The binder covers a stretch of β-sheet and the neighbouring loops on the outer-membrane lipoprotein LolB from Moraxella. The strands offer a mix of small, polar, charged and hydrophobic side chains, and a loop beside them presents a phenylalanine. The binding effects described here, like the structures behind them, are computed rather than measured.

The target sequence is: MKFTRPLILALVATGSLTACQTLPKTAPVINEQTYDDVLRFAITGKIGITTNTANGKQAGSAFYNWGQEDERFAIDLTGAFGMGATQIRYDGQQATLTNDKGEIQADSPEALLQKATGWHAPISHLPHWIVGKTAQGDTDSQQDEQGRLTQSTNDDWTASFEYPKNSPRPSRLVIHHTDGHHVVMTIVYPN

The starting design is a four-helix minibinder of 87 residues: SEEDELMEEIVNLFVKAVGEEMEDEMEKQFKDMMNKMKGHPEMHEFYKEMGKLLKKYRKGSKEEKKEIFRKMLKLDDEAIAAKEAAQ

A model of the two together, with the target as the first chain:
């Protein structure tokens, strides 16, 4: 891999004075500084998941509330038909999943996901996709004529991004894995 | 349209992935919740209706299963919206 950080630093120094403008080039996406921005949102919506497991195909859906601040998050899931409640928390050092059956702990969101589902996914990067930005390591990114991210791939996961008219933030993500896992979520910003 | 697309995808995946064992568990849970909610008339009726719809679902063709599950999800969404509006 080639080391490109010095070139990115030079470009960043000239772009800060035009903060409200979208440049035609998505250099800020390639610009490592975009990963240093405070990532903060509070969203709600519905998520549907199917997954292929060693024990066969499984499916589920939930309503969610999701608060994010940089790497820290709190997610509340309410299962369909009021069946099940799950709390997922990450404070920057420990991730937990709590439901009526107990609690699972891990040192990271990725390790928690591995424990809970067996999935290997860089889920700490998902908040970037939620706000319509690339995550570190994304490939094959595509944009619409307004410069909004419409498709991006990270590892074996590919996301499609759908937007309301004239919004820089997605309202829906469709994410799939080459092994057949499939995630669809709607994204609503309250207020 | 985005919500409709999400709902249709969930409906298709559920009907394709869920078999008799999961249907048995859902029927048990709806009955258990109905009994728990006897002191809460709106929730009692909700789970009673879900139980009825699940019984029809289990007897239906693939297309009837999709239609019935779609109805179950819409009723669930409406119940959640009604609760939030009452808060």
């Amino acid at each position: 891999m080639k080391f490109t950080r010095p070139l990115i630093l030079a470009l960043v120094a000239t772009g800060s004075l035009t903060a409200c403008q979208t440049l035609p080039k998505t250099a800020p996406v390639i610009n490592e500084q975009t990963y240093d921005d405070v990532l903060r949102f509070a969203i709600t919506g519905k998520i549907g998941i199917t997954t292929n497991t060693a024990n066969g195909k499984q499916a589920g859906s939930a309503f969610y509330n999701w608060g994010q601040e940089d790497e820290r998050f709190a997610i509340d899931l309410t299962g369909a038909f009021g069946m099940g409640a799950t709390q997922i928390r990450y404070d920057g050092q420990q991730a937990t999943l709590t439901n009526d059956k107990g609690e699972i702990q891990a040192d990271s969101p990725e390790a928690l996901l591995q424990k809970a589902t067996g999935w290997h996914a860089p889920i700490s990067h998902l908040p970037h996709w939620i706000v319509g930005k690339t995550a570190q390591g994304d490939t094959d990114s595509q944009q619409d004529e307004q410069g909004r991210l419409t498709q991006s791939t990270n590892d074996d996961w590919t996301a499609s991004f759908e937007y309301p008219k004239n919004s820089p933030r997605p309202s829906r993500l469709v994410i799939h894995h080459t092994d057949g896992h499939h995630v669809v979520m709607t994204i609503v910003y309250p207020n | 349209s985005e919500e409709d697309e999400l709902m249709e995808e969930i409906v298709n995946l559920f009907v394709k992935a869920v078999g008799e064992e999961m249907e048995d568990e859902m029927e048990k849970q709806f009955k258990d919740m109905m009994n728990k909610m006897k002191g809460h008339p709106e929730m009692h009726e909700f789970y009673k209706e879900m139980g009825k719809l699940l019984k029809k679902y289990r007897k239906g063709s693939k297309e009837e299963k999709k239609e019935i599950f779609r109805k179950m999800l819409k009723l669930d969404d409406e119940a959640i919206a009604a609760k939030e509006a009452a808060q």

Each trial makes one edit to the parent, meaning the best design so far, and is judged against it. Edits always refer to binder positions.

Trial 1 flags L73D as probably looser than the parent in the prediction. L73, on binder helix 4, lies against the target's loop phenylalanine, F81. The variant has no reliable modelled placement, so its new contacts are unknown. A likely reason for the loss is that aspartate brings a charge, costly to strip of water, to an aromatic ring that leucine covers well.

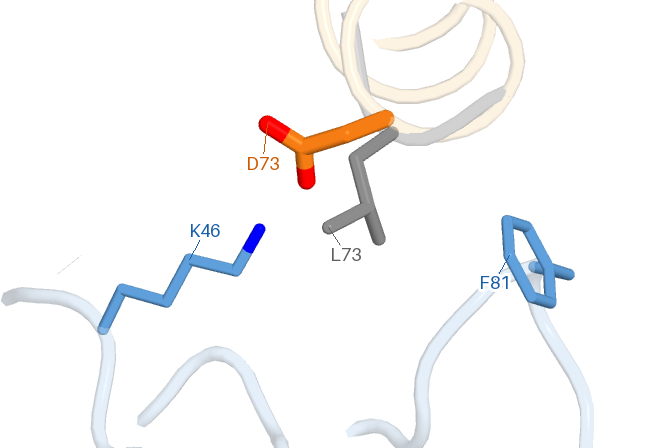
L73D on the parent's pose near target K46 and F81, with the old side chain gray, the new one orange and target residues blue. Each close-up shows one of several predicted models, with close polar atoms joined by dashes; the description keeps to bonds found in a majority of the models.

With D76L, in trial 2, the predicted affinity of the binder for the target falls. D76, also on helix 4, touches target F81 and hydrogen-bonds to its backbone. The variant cannot be placed with confidence, but a leucine side chain has no way to make that bond, which may explain the drop.

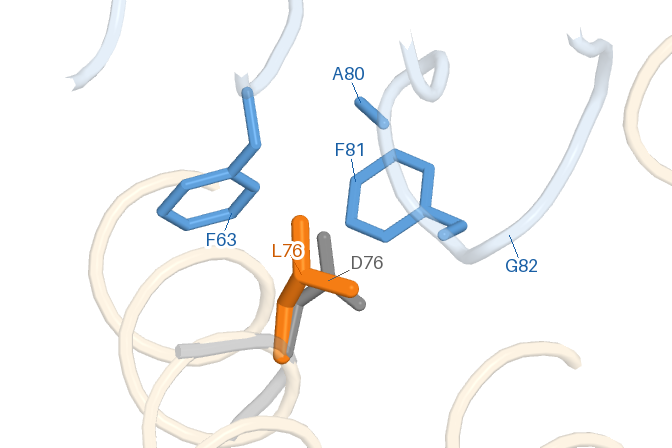
D76L on the parent's pose, with target F63, A80, F81 and G82.

Taken on its own, L13P in trial 3 appears to disfavor modelled binding. L13, on helix 1, only grazes target T50, K57 and A59, so there is little direct contact to lose, yet the variant finds no convincing position. Proline lacks the backbone NH that a helix needs, and the damage is plausibly to the binder's own shape.

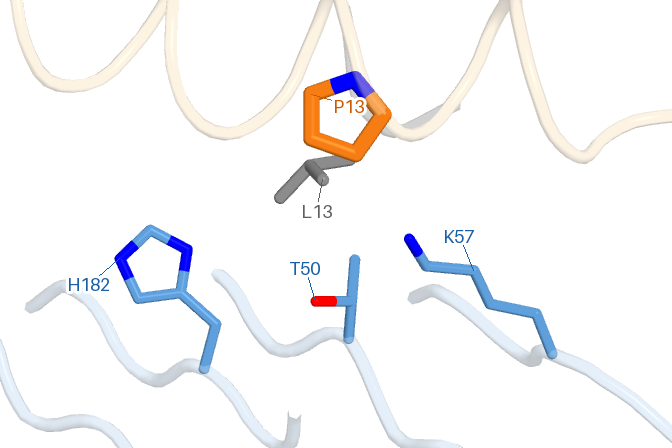
L13P on the parent's pose, with target T50, K57 and H182.

Here is the call for D76N, trial 4: predicted binding is down. Asparagine is close to aspartate in size and still polar, but it trades a charged oxygen for an NH2 group. No dependable complex emerges to show what becomes of the bond to the target's F81 backbone. The inference is that size and polarity alone do not replace the carboxylate.

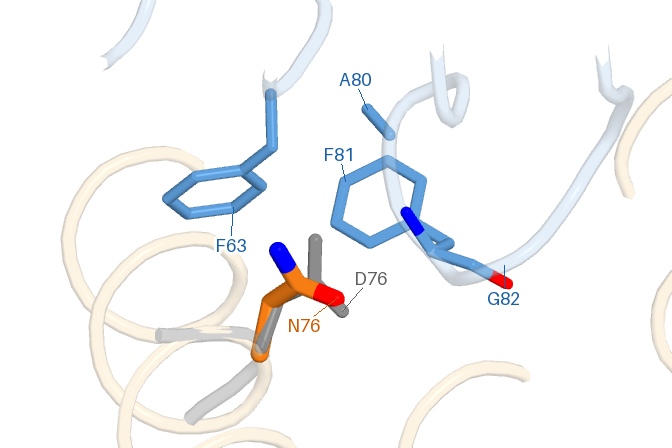
D76N overlaid on the parent, beside target F63, A80, F81 and G82.

As far as binding the target goes, D76P in trial 5 is predicted to be detrimental. Proline removes the group that bonds to the backbone of target F81 and may also bend helix 4. With the variant's placement uncertain, these effects cannot be separated.

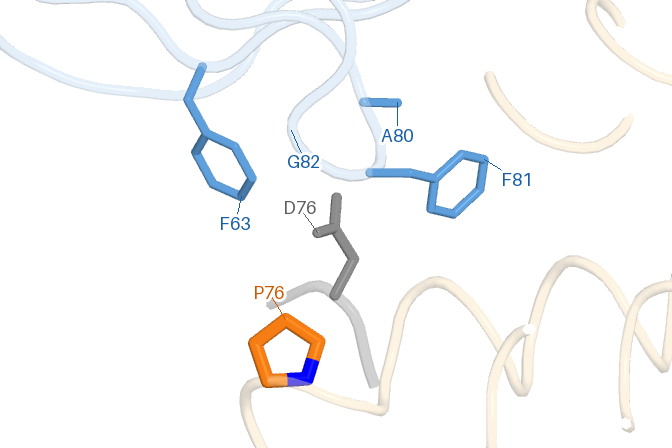
D76P on the parent's pose, near target F63, A80, F81 and G82.

Trial 6 flags Q29L as probably looser than the parent, by prediction. Q29, on helix 2, rests against target M83. Leucine might seem a natural partner for methionine, but the variant yields no trustworthy arrangement, and the old contact does not explain why. The starting design remains the parent.

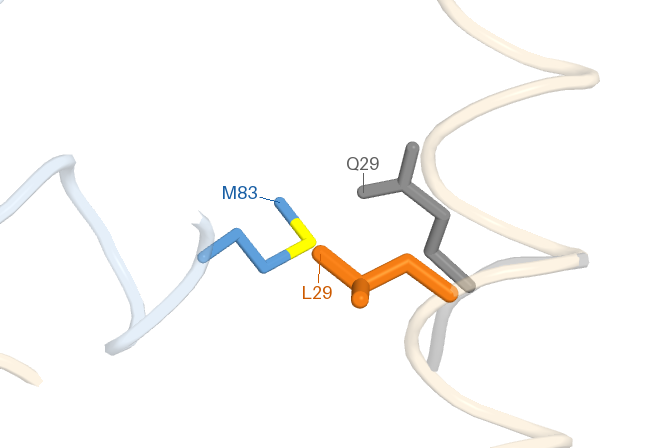
Q29L overlaid on the parent, beside target M83.

With I10Q, in trial 7, the computed affinity rises. I10, on helix 1, merely brushes target S61. Glutamine hydrogen-bonds to that serine and lies along A59 and G60 of the same strand, while the binder shifts on the target. A slender side chain with a polar tip seems well suited to this row of small residues. I10Q is carried forward.

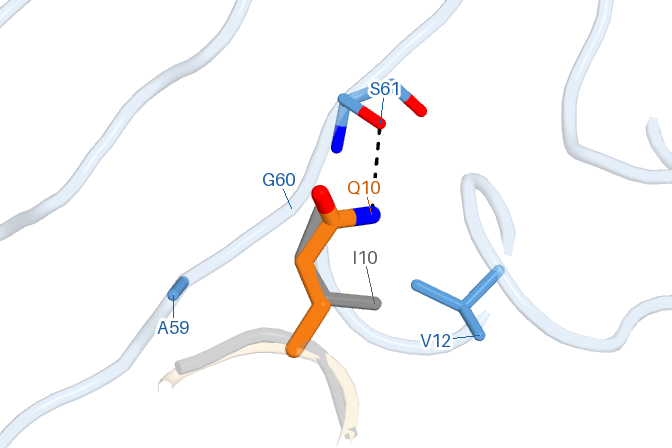
I10Q with target V12, A59, G60 and S61, the old binder laid onto the new pose.

Taken on its own, E9M in trial 8 is predicted to disfavor binding. In the parent, E9 on helix 1 leans against target K57; with methionine, the binder's position is unresolved. Methionine offers similar length without the negative charge, so the loss of attraction to the lysine is a reasonable explanation. E9 stays.

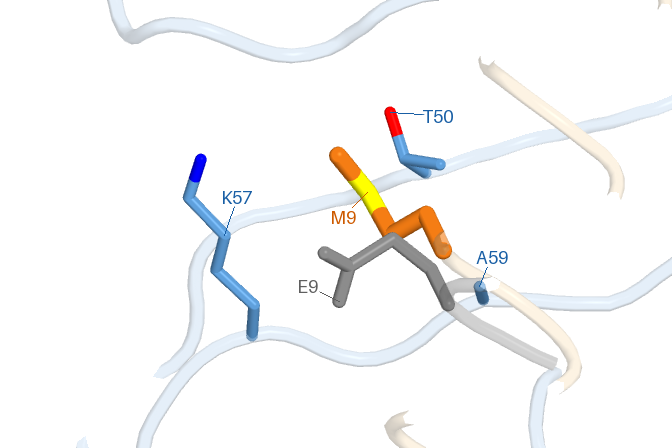
E9M with target T50, K57 and A59.

Here is the call for I80Y, trial 9: predicted binding is up by a large margin. I80, on helix 4, contacts target F63. Tyrosine keeps that contact and adds a hydrogen bond to the backbone of target G45. Elsewhere, binder E2 now meets target V184, binder D76 meets target A80, and binder E84 hydrogen-bonds to target T44. The ring probably preserves the hydrophobic fit while its hydroxyl reaches the strand, helping to seat the whole binder. I80Y joins the parent.

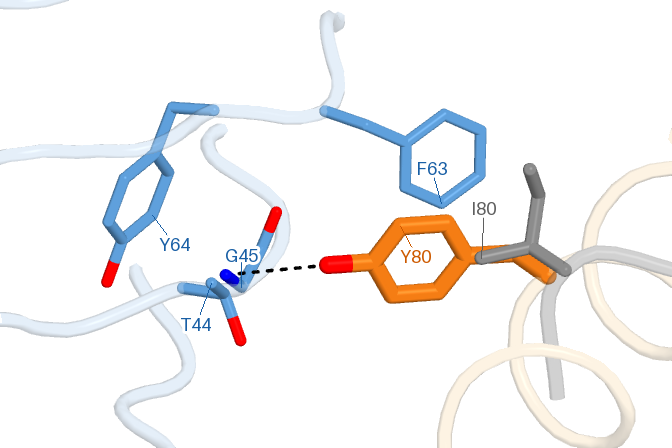
I80Y with target T44, G45, F63 and Y64.

As far as modelled binding goes, Q10H in trial 10 is strongly detrimental. Histidine still hydrogen-bonds to target S61, but it gives up glutamine's fit against A59 and G60. The binder moves, and its E2, E9 and D76 lose touch with target V184, K57 and A80, respectively. A rigid ring apparently cannot follow the strand as glutamine does, and keeping the hydrogen bond is not enough.

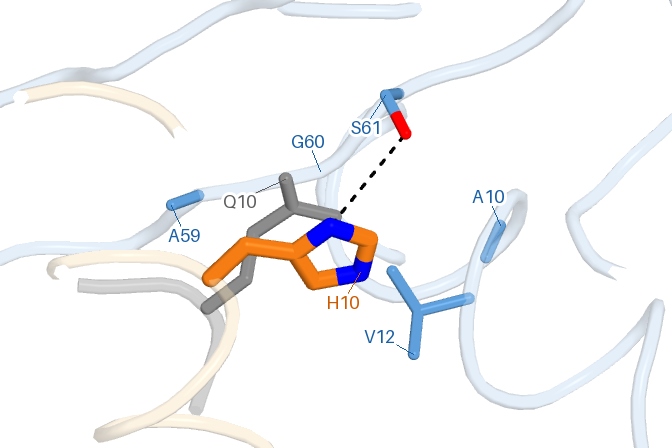
Q10H with target A10, V12, A59, G60 and S61.

Trial 11 flags E84L as probably tighter than the parent in the prediction. E84, near the end of helix 4, hydrogen-bonds to target T44. Leucine instead settles against target V188, and binder Y80 picks up a hydrogen bond to T44. The exchange likely pays because it adds hydrophobic contact while the threonine still has a partner. E84L is kept.

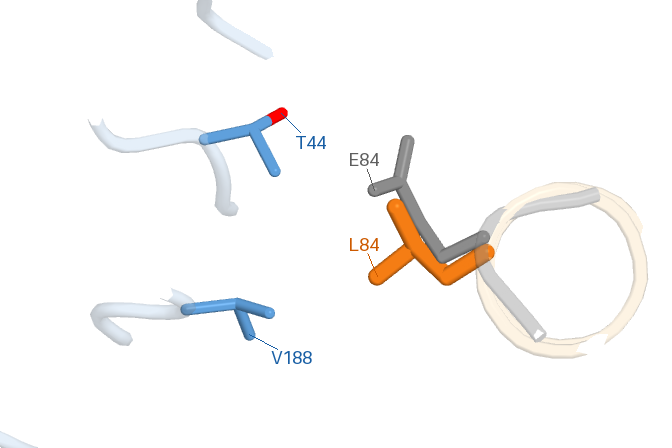
E84L with target T44 and V188.

With D76I, in trial 12, the expected affinity falls sharply. In this parent, D76 touches target F63, A80 and F81 and bonds to the F81 backbone, whereas isoleucine retains only the F63 contact. The binder shifts, and its Y47 also loses a hydrogen bond to the F81 backbone. Binder E9 parts from target K57, and binder F30 from target M83. Together with the leucine, asparagine and proline variants, this suggests that aspartate holds the binder in register with the loop.

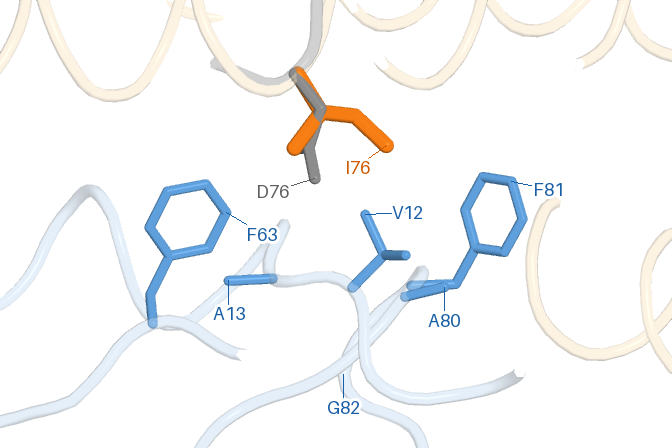
D76I with target V12, A13, F63, A80, F81 and G82.

Taken on its own, D77N in trial 13 appears to disfavor computed binding. D77, on helix 4, forms a salt bridge with target K46, and asparagine reduces this to a hydrogen bond. Binder Q29 gains contact with target M83, but that does not compensate. The lysine seems to prefer an opposite charge to a neutral partner, and D77 stays.

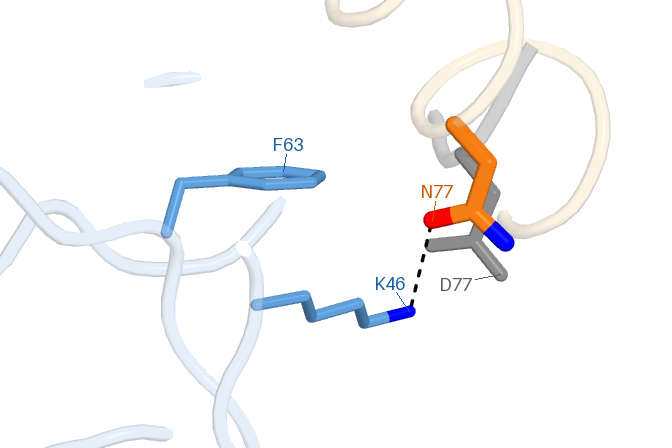
D77N with target K46 and F63.

Here is the call for K36E, trial 14: predicted binding is down. At this helix 2 position, neither lysine nor glutamate makes lasting contact with the target, and the only gain elsewhere is binder Q29 touching target M83. The contacts do not explain the result, although a charge reversal could act at a distance or within the binder.

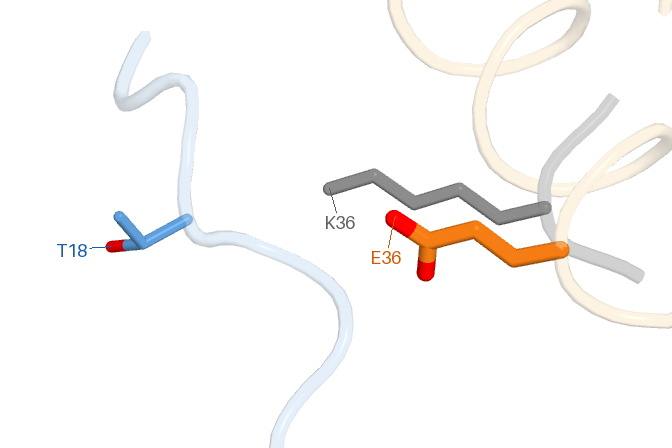
K36E with target T18.

As far as binding the target goes, M50Q in trial 15 is expected to be detrimental. M50, on helix 3, is among the binder side chains surrounding target F81. Glutamine also touches the ring, and binder E9 even gains a salt bridge with target K57. The likely cost lies in the chemistry of the contact, since an amide lines a hydrophobic pocket less well than methionine does.

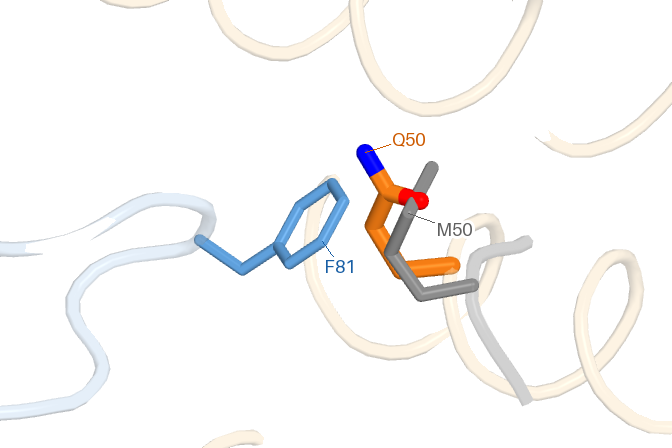
M50Q with target F81.

Trial 16 flags Q10I as probably looser than the parent, by prediction. The restored isoleucine lies against target A59 and G60 but cannot hydrogen-bond to S61. Binder E9 gains a salt bridge with target K57, and target M83 exchanges contact with binder M26 for contact with Q29. Histidine keeps the bond without the close fit, and isoleucine keeps the fit without the bond, so glutamine's advantage seems to be that it supplies both.

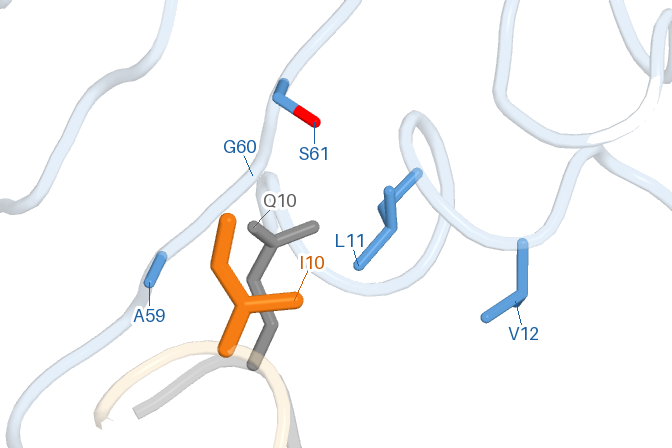
Q10I with target L11, V12, A59, G60 and S61.

With E2D, in trial 17, the predicted affinity stays about where it was. E2, at the start of helix 1, rests on target V174 and V184. Aspartate keeps these contacts, forms a salt bridge with target R172, and touches and hydrogen-bonds to target H182; binder Q29 also meets target M83. The added contacts bring no clear benefit, perhaps because water competes for polar groups at a helix end. The parent keeps E2.

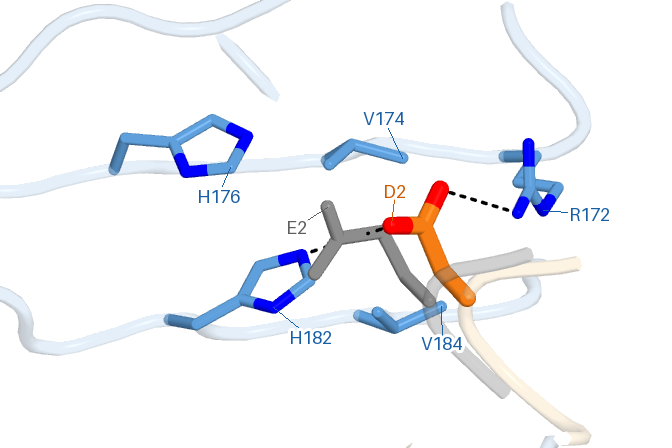
E2D with target R172, V174, H176, H182 and V184.

The best design overall is the one from trial 11, which carries I10Q, I80Y and E84L and is predicted to bind far better than the start.

Its sequence is: SEEDELMEEQVNLFVKAVGEEMEDEMEKQFKDMMNKMKGHPEMHEFYKEMGKLLKKYRKGSKEEKKEIFRKMLKLDDEAYAAKLAAQ

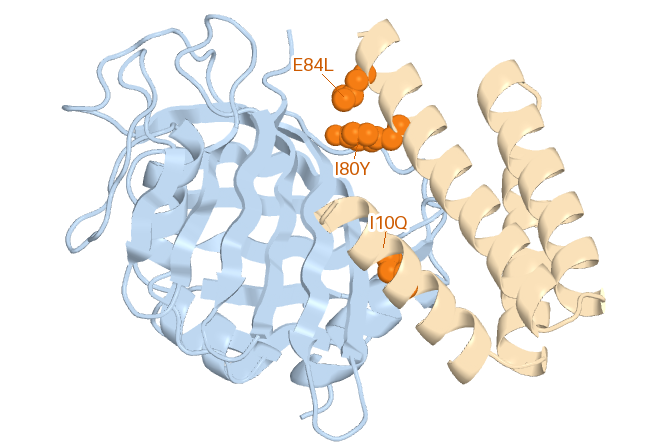
The whole final complex, with the target pale blue, the binder pale orange and the side chains that differ from the start as orange spheres.

The predictions favor a binder that encloses target F81 in hydrophobic side chains, here M26, F30, Y47, M50, F69, M72 and L73, while its Y47 and D76 hydrogen-bond to that residue's backbone. At binder position 76, aspartate is preferred to every replacement tried.

Along the sheet, they favor side chains that combine close fit with a hydrogen bond: glutamine at binder position 10 for target A59, G60 and S61, and tyrosine at 80 for target F63, G45 and T44. With that tyrosine present, leucine at 84 suits target V188. Acidic residues are preferred at binder positions 9 and 77, opposite target K57 and K46, and either acid serves at position 2.

The predictions argue against polar or charged replacements at binder positions 50 and 73, proline within the helices, and histidine or isoleucine at 10. They also disfavor leucine at 29 and glutamate at 36, for reasons the contacts leave open.